# Nanobody variants against a Kazal-like domain-containing protein from Neopterygii

Target sequence: MANKTVLLFLLVIFTVDAKDKSGLYRKPSCDEMSAVQACPLNFAPVCGTDGNTYANECALCFHSQTTKTDILIMKEDSC

Starting nanobody (numbered sequentially, not by an antibody scheme): QVQLVESGGGLVQAGGSLRLACIASGRTSSIYGVAWFRQAPGKEREFVAAINWSDGSTYYGESVKGRFTISRDNAKNTVYLQMNRLKPEDTAVYFCAALLSPGGFTVNGPDFDFWGQGTQVTVSS

Predicted structure:
């Protein structure tokens, strides 16, 4: 019972740290790609907050949608 | 499984031309796209060109646009890279890679399911 407050505090700290960094990163335009089924193969790399270099923003959005993971763009280039 | 074999590399003078081939075999109907990458010693792998298998759309890296042409022969399951006006900075090992997923790729490699062994291109000045 006493550990519920500590667990909640740790979860809040963890989520705040993630959200604090999100203001430094660009939100991908995945809303226009809400039903993304296929991506072009052009090379305009972006570095995702998951540590992957995506060939283009469409690939990041596709991965984000299929894994149900919120991925932001840390930089407009390879990681 | 898909198997890829590159050919056509070699030594050429600056300003010259080469044509690379990437021959695909196995479950080639599963291919979404084929791309060429290159890697020079001590450098990171660089995207060169890609072709969409179904609609034939082509894409090029900025350093090769206007000089290189990617094409395919579906009857032979072969992708070609025509390299014109070659420069010493085009010197690298050239790899073809097959992508099965329509969701694009990550450049670290895991999304490209199959890779050829590579073919050396050397452009002398």
């Amino acid at each position: 019972m006493a550990n519920k407050t500590v667990l909640l505090f740790l979860l809040v700290i963890f989520t705040v740290d993630a959200k604090d960094k999100s203001g430094l990163y660009r939100k991908p335009s995945c809303d226009e790609m809400s039903a993304v089924q296929a991506c072009p193969l052009n090379f305009a790399p972006v570095c995702g907050t998951d540590g992957n270099t995506y060939a283009n923003e469409c690939a990041l959005c596709f991965h984000s949608q299929t894994t149900k993971t919120d991925i932001l763009i840390m930089k407009e280039d390879s990681c | 499984q898909v198997q890829l074999v590159e050919s056509g590399g070699g030594l050429v003078q600056a300003g010259g031309s080469l044509r690379l081939a990437c021959i695909a075999s196995g479950r080639t109907s599963s291919i979404y796209g084929v791309a060429w990458f290159r890697q020079a010693p001590g450098k990171e792998r660089e995207f060169v060109a890609a072709i969409n298998w179904s609609d034939g759309s082509t894409y090029y890296g900025e350093s090769v646009k206007g000089r290189f042409t990617i094409s395919r022969d579906n009857a032979k399951n072969t992708v070609y890279l025509q390299m014109n006006r070659l420069k010493p900075e085009d010197t690298a090992v050239y790899f073809c890679a097959a992508l099965l997923s329509p969701g694009g790729f990550t450049v670290n490699g895991p999304d490209f399911d199959f890779w050829g062994q590579g073919t050396q291109v050397t452009v002398s000045s």

All structures and effects described here were computed from models of the interface, and none was measured.

## CDR3 beside the target's strand

Variant 1 changed V to Y at position 107 of the starting nanobody, the initial reference. V107, in CDR3, lay against target F43 and T53 and shared a backbone hydrogen bond with T53. Our calculations indicated that the replacement disfavored complex formation. Tyrosine kept those contacts, but binder T106 lost target N52, so the larger ring may have nudged the neighboring backbone.

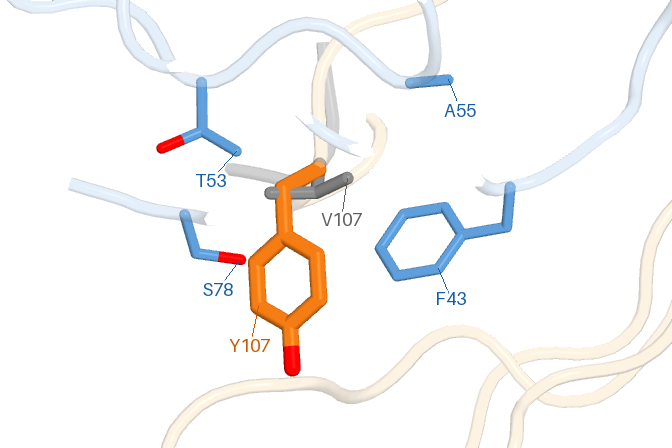
V to Y at position 107 near target F43, T53 and A55, with the old side chain gray, the new one orange and target residues blue. Here and below, any dashes link polar atoms that lie close in one sampled model; the discussion ignores those that don't recur across predictions.

Variant 2 combined F to W at position 105 with V to S at position 107. Alongside V107, the F105 ring touched target L41, F43 and A55, and its backbone hydrogen-bonded to that of A55. The predicted effect on binding was unfavorable. The variant could not be placed reliably on the target. A bulkier ring and a small polar side chain may both suit this hydrophobic patch poorly, but their effects could not be separated.

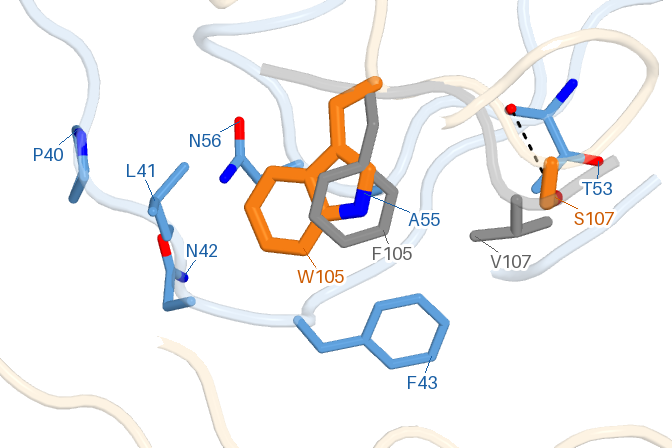
F to W at position 105 and V to S at position 107, with target L41, F43, T53 and A55.

Variant 3 paired G to F at position 103 with V to L at position 107. G103, in CDR3, only grazed target C39, A59 and F62, while V107 met F43 and T53. After these replacements, the predicted affinity was lower. F103 reached target F62 and L107 kept the valine's contacts, but binder T106 again lost target N52. That repetition suggested crowding at 107, although losing a flexible glycine could also have mattered.

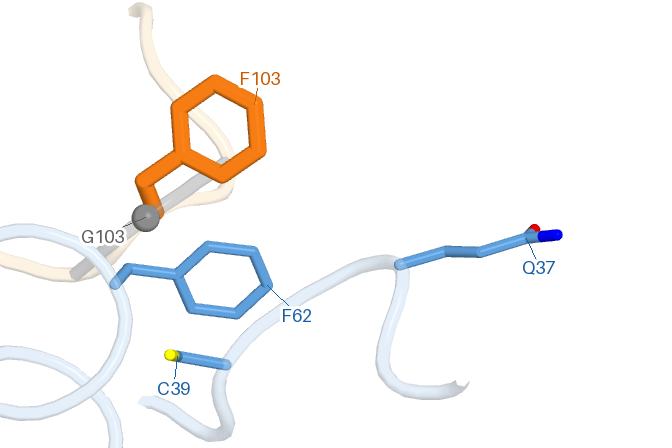
G to F at position 103, with target Q37, C39 and F62.

## CDR1 and CDR2 around target L41

Variant 4 changed Y to L at position 59 and N to Q at position 108. Y59, in CDR2, rested on target L41 and N42, and N108, in CDR3, brushed target T53. Under this pair, modelled affinity went down sharply. No dependable binding arrangement emerged. Leucine may have covered the target loop less well, or the longer glutamine may have fitted poorly beside the strand.

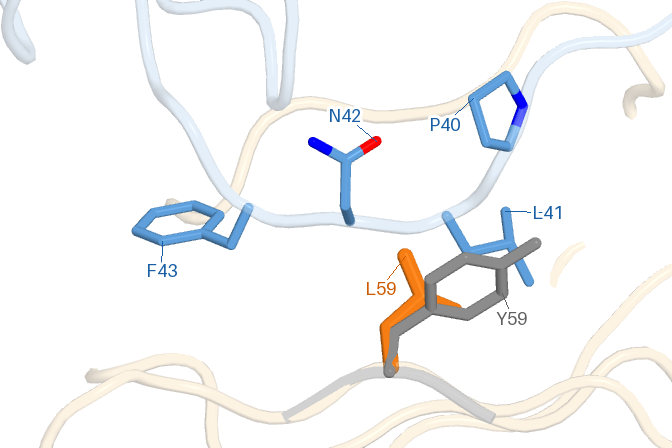
Y to L at position 59, with the variant laid onto the earlier design's pose beside target P40, L41, N42 and F43.

Variant 5 replaced Y with L at position 32, in CDR1. The tyrosine contacted target A38 and L41 and hydrogen-bonded to the backbone of C39. The calculations indicated that this replacement disfavored complex formation. The binder's placement became uncertain. Leucine has neither a flat ring nor a hydroxyl, so it probably could not both cover this loop and anchor to its backbone.

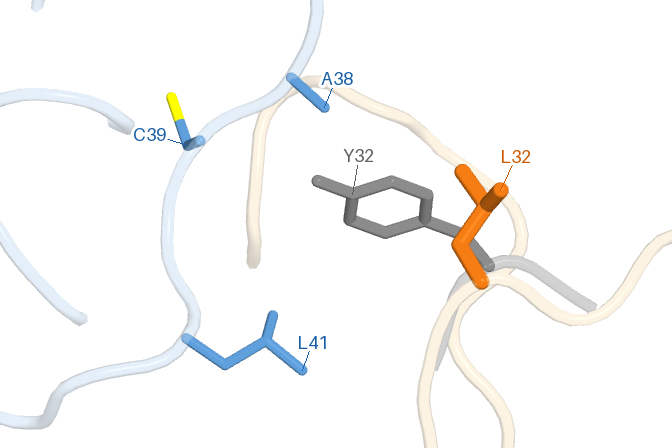
Y to L at position 32, with target A38, C39 and L41.

## CDR3 between the strand and the helix

Variant 6 combined I to L at position 51 with T to I at position 106. I51, in CDR2, had only marginal contact with target L41, whereas T106 lay along target N52, T53 and Y54. The computed effect on binding was favorable, and this variant became the reference. L51 remained marginal. I106 kept N52 and Y54 and traded T53 for H63 on the target's helix, while binder F105 lost target F43. Isoleucine plausibly filled the space between strand and helix better, though this pair did not isolate it.

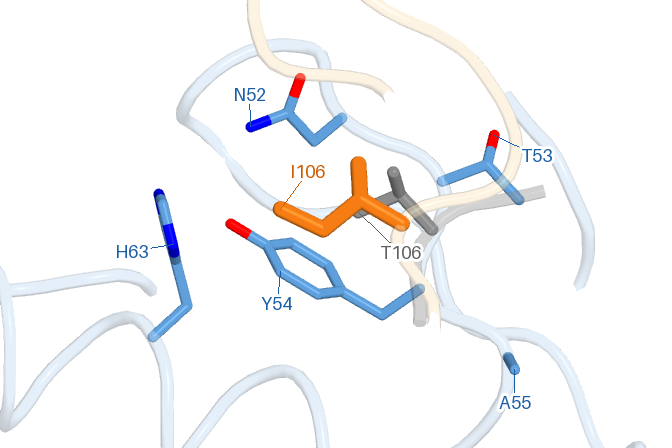
T to I at position 106, with target N52, T53, Y54 and H63.

Variant 7 changed I to N at position 106 and P to L at position 110. I106 touched target N52, Y54 and H63, and P110, also in CDR3, sat against target G51. After these replacements, the expected affinity was much lower. N106 hydrogen-bonded to the backbone of target T53 but gave up the isoleucine's packing, and L110 made no lasting contact. The new bond apparently could not offset the lost nonpolar surface and, perhaps, the lost rigidity of proline.

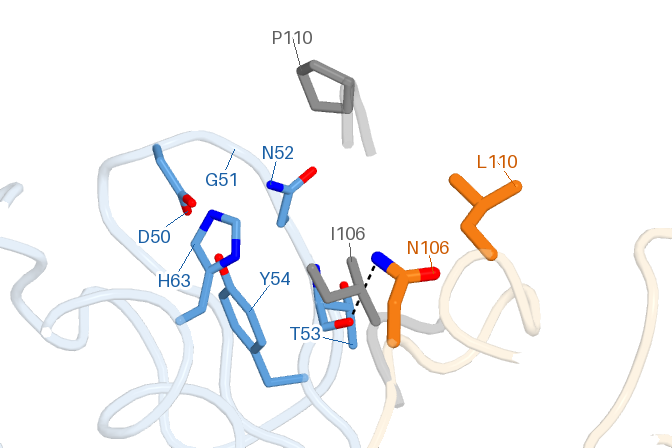
I to N at position 106 and P to L at position 110, with target G51, N52, T53, Y54 and H63.

Variant 8 paired G to E at position 104 with I to T at position 106. G104 skimmed target C39 and A59, and I106 bridged N52, Y54 and H63. Under this pair, predicted affinity held about steady, and the reference was retained. E104 found no stable partner, and T106 kept only Y54. Binder Y59 gained target P40, while binder P102 lost target A38 and exchanged its backbone hydrogen bond with C39 for a packing contact. These contacts did not explain the even result.

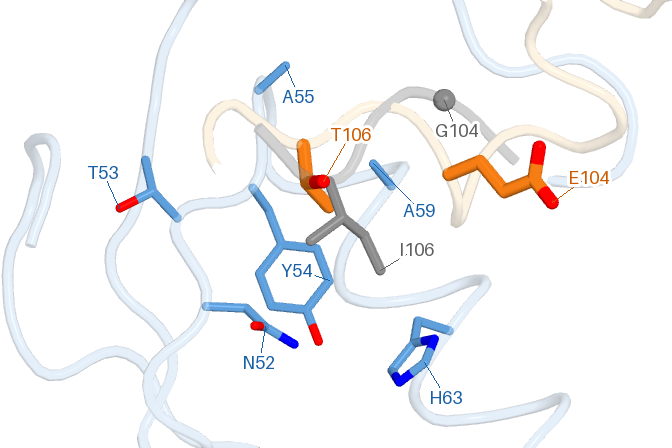
I to T at position 106 and G to E at position 104, with target N52, Y54, A59 and H63.

Variant 9 replaced L with T at position 99, near the start of CDR3, where leucine just reached target L41. Our calculations indicated that the replacement favored complex formation, and it was carried into the reference. T99 itself had no persistent target contact. However, framework residue F37 gained target F43, binder Y59 gained target P40, and binder N108 hydrogen-bonded to the backbone of target G51, while binder P102 lost target Q37. The smaller side chain probably acted indirectly, letting the surrounding residues settle against the target.

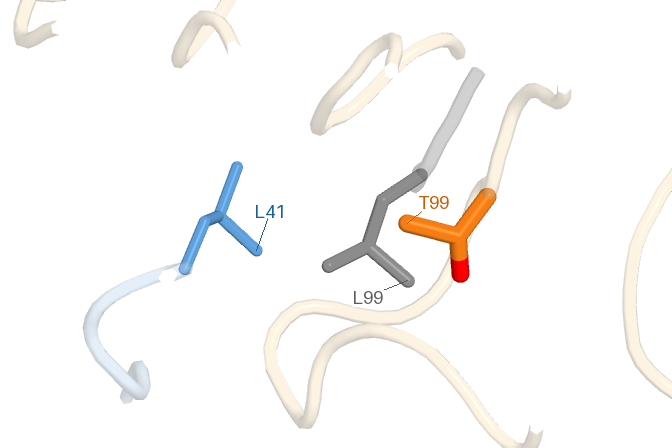
L to T at position 99, with target L41.

Variant 10 combined S to G at position 101 with I to T at position 106. S101, in CDR3, lightly touched target F62, and I106 still met N52, Y54 and H63. The modelled effect on binding was unfavorable. G101 had no regular target contact, and T106 retained only Y54. Binder Y59 lost target P40, and binder N108 lost both target N52 and its hydrogen bond to G51. Reduced packing at 106, a looser loop, or both could have been responsible.

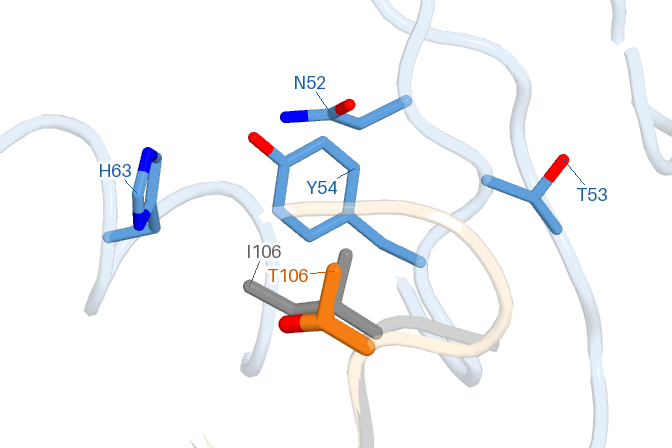
I to T at position 106, with target N52, T53, Y54 and H63.

Variant 11 made I to T at position 106 alone, removing the isoleucine that spanned target N52, Y54 and H63. After this replacement, the predicted affinity was lower. Threonine again touched only Y54, binder N108 lost its bond to target G51, and binder F112 lost target H63. This isolated a preference for isoleucine, probably for its greater nonpolar reach. The even result of variant 8, which carried E104 and L99, suggested that the preference depended on the rest of the loop.

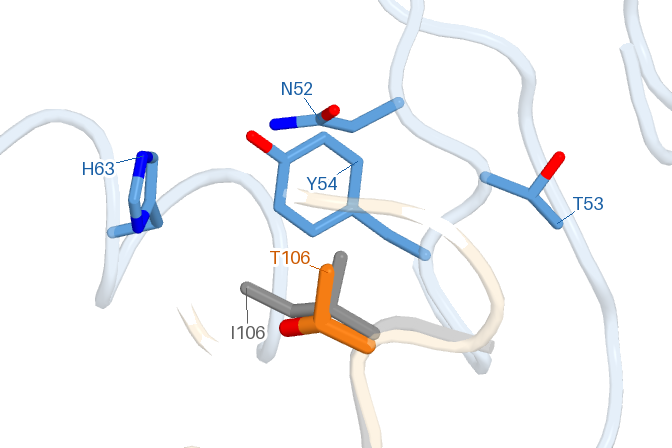
I to T at position 106 as a single replacement, with target N52, T53, Y54 and H63.

Variant 12 changed S to N at position 101 and F to W at position 105. S101 grazed target F62, while F105 lay on L41 and shared a backbone hydrogen bond with A55. Under these replacements, computed affinity dropped steeply. N101 stayed peripheral, and W105 kept the old contacts and added packing with A55. Binder V107 regained target F43, but binder F37 lost it, and binder F112 lost target H63. The larger ring may have displaced its neighbors, although tryptophan was never tested alone.

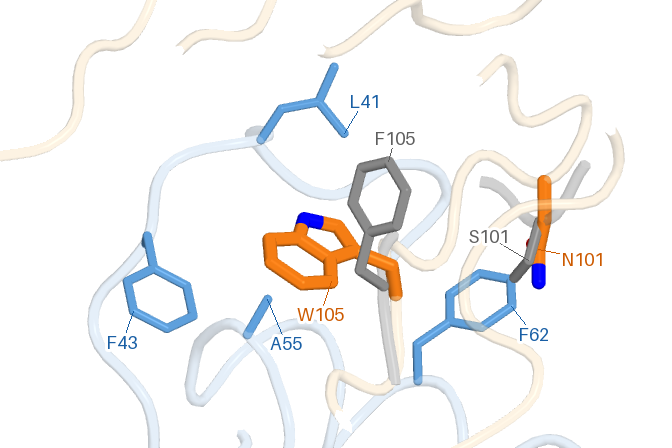
F to W at position 105 and S to N at position 101, with target L41, F43, A55 and F62.

Variant 13 paired T to L at position 99 with V to L at position 107. T99 stood clear of the target, and V107 was held by its backbone hydrogen bond to target T53. The calculations indicated that the pair strongly disfavored complex formation. L99 brushed target L41, and L107 kept the bond while pressing against F43 and T53. Binder P102 and F105 gained target Q37 and A55, respectively, but binder F112 lost target H63. Undoing the gain at 99 probably contributed, and extra bulk at 107 may have compounded the loss.

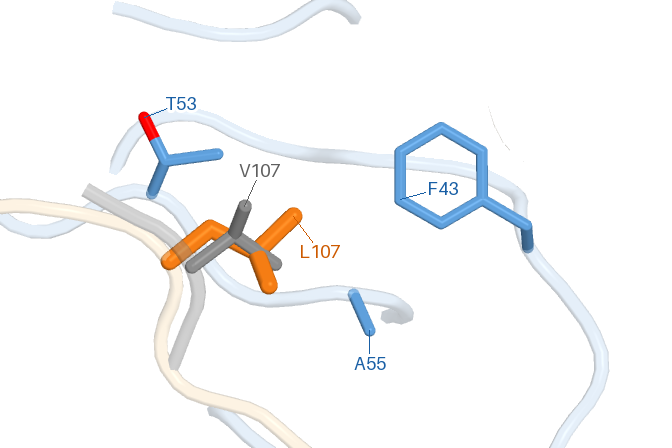
V to L at position 107, with target F43, T53 and A55.

Variant 14 replaced I with H at position 106, where isoleucine contacted target N52, Y54 and H63. The predicted effect on binding was unfavorable. Histidine kept those neighbors and added a hydrogen bond to N52, and binder V107 gained target F43. The contacts alone did not explain the decline, but burying a polar ring may have cost more than the bond returned.

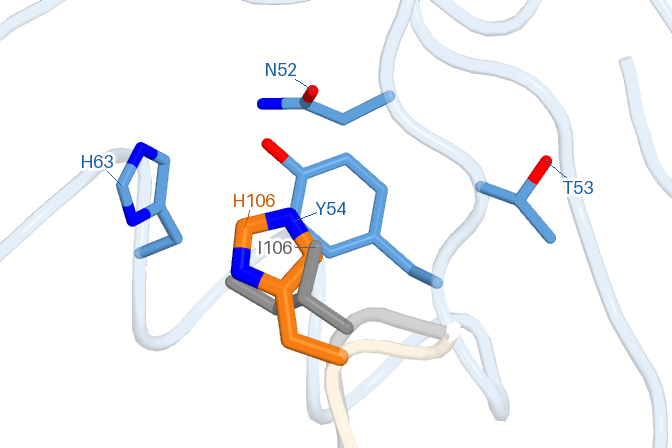
I to H at position 106, with target N52, T53, Y54 and H63.

## The far end of CDR3 and target G51 to T53

Variant 15 combined Y to N at position 59 with N to S at position 108. Y59 covered target P40, L41 and N42. N108 touched target N52 and T53 and hydrogen-bonded to the backbone of G51 and T53. After these replacements, the expected affinity was about the same, so the reference stood. N59 lost P40, and S108 exchanged the G51 bond for one to target N52. The binder's own N52 gained target L41, and binder F112 gained target N52. Gains and losses may have cancelled.

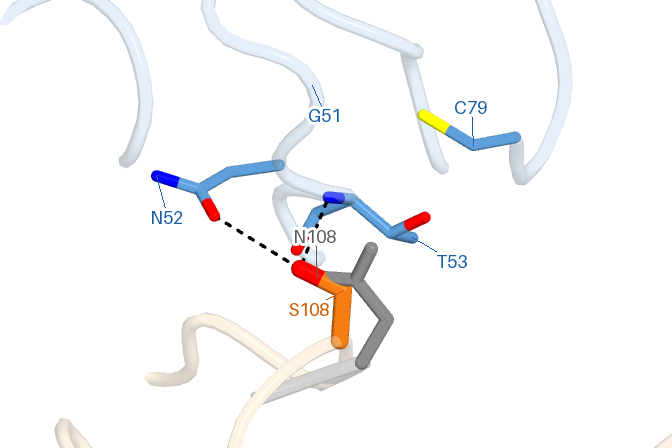
N to S at position 108, with target G51, N52 and T53.

Variant 16 paired N to S at position 108 with F to L at position 112. N108 was bonded to the backbone of target G51 and T53, and F112 leaned on target H63. Under this pair, predicted affinity went up, and the variant became the reference. S108 hydrogen-bonded to T53 through both backbone and side chain, while L112 had no sustained target contact. Binder P110 gained target G51 and N52, and binder Y59 bonded to the backbone of target L41. Smaller side chains may have let the loop sit closer to the strand, but neither replacement could be credited alone.

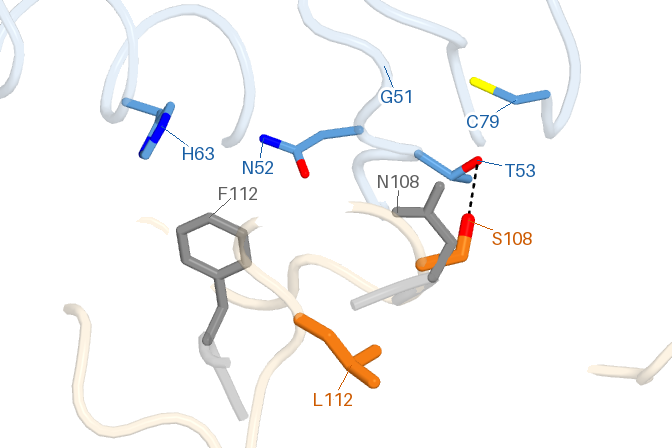
N to S at position 108 and F to L at position 112, with target G51, N52, T53 and H63.

Variant 17 changed D to A at position 111. The aspartate contacted and hydrogen-bonded to target N52 and H63, but also lay near the like charge of target D50. Our calculations indicated that the replacement disfavored complex formation. A111 kept only a backbone hydrogen bond to N52, and binder P110 lost target G51. The carboxylate's interactions apparently outweighed any repulsion from D50.

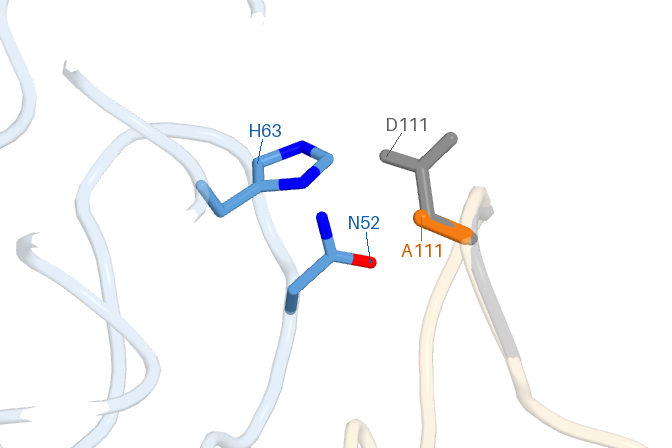
D to A at position 111, with target N52 and H63.

## The complex as a whole

Variant 16 was the best design overall, with a confidently modelled interface and far better predicted binding than the start. It carried I to L at position 51, L to T at 99, T to I at 106, N to S at 108 and F to L at 112.

Final sequence: QVQLVESGGGLVQAGGSLRLACIASGRTSSIYGVAWFRQAPGKEREFVAALNWSDGSTYYGESVKGRFTISRDNAKNTVYLQMNRLKPEDTAVYFCAATLSPGGFIVSGPDLDFWGQGTQVTVSS

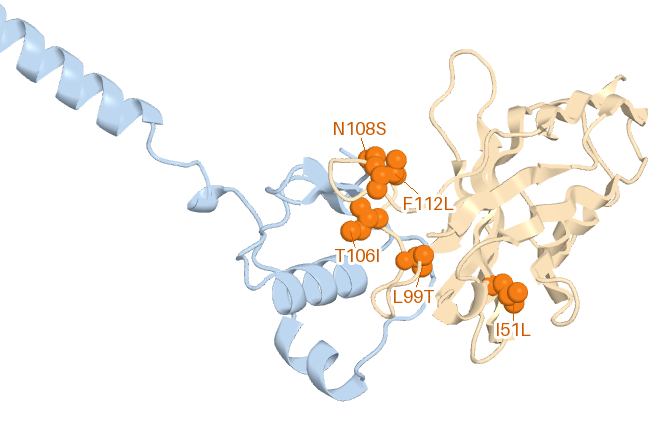
The whole final complex, with the target pale blue, the binder pale orange and side chains that differ from the start as orange spheres.

## What the target wants from a binder

At the target's loop from A38 to F43, the predictions favored an aromatic surround. Binder Y32 and Y59 supplied packing and hydrogen bonds to the target backbone, F105 covered L41, and framework F37 and F47 met F43. Binder P102 bonded to the backbone of C39 and touched A38 and F62. Position 59 had some latitude, since asparagine was tolerated alongside S108.

Along the target's strand and helix, the predictions favored a CDR3 paired backbone to backbone with T53 and A55 through positions 105, 107 and 108. The preferred side chains were nonpolar isoleucine at 106, compact valine at 107, and aspartate at 111 to engage target N52 and H63. Proline at 110 lay against target G51 and N52. Threonine at 99 was favored without direct contact, as was serine at 108 together with leucine at 112.

The predictions argued against leucine at 32, alanine at 111, more bulk at 107 and, in most settings, polar residues at 106. Tryptophan at 105 also fared poorly, though only in paired replacements. Added contacts often accompanied weaker predicted binding, so the fit of the whole loop appeared to matter more than any one new interaction.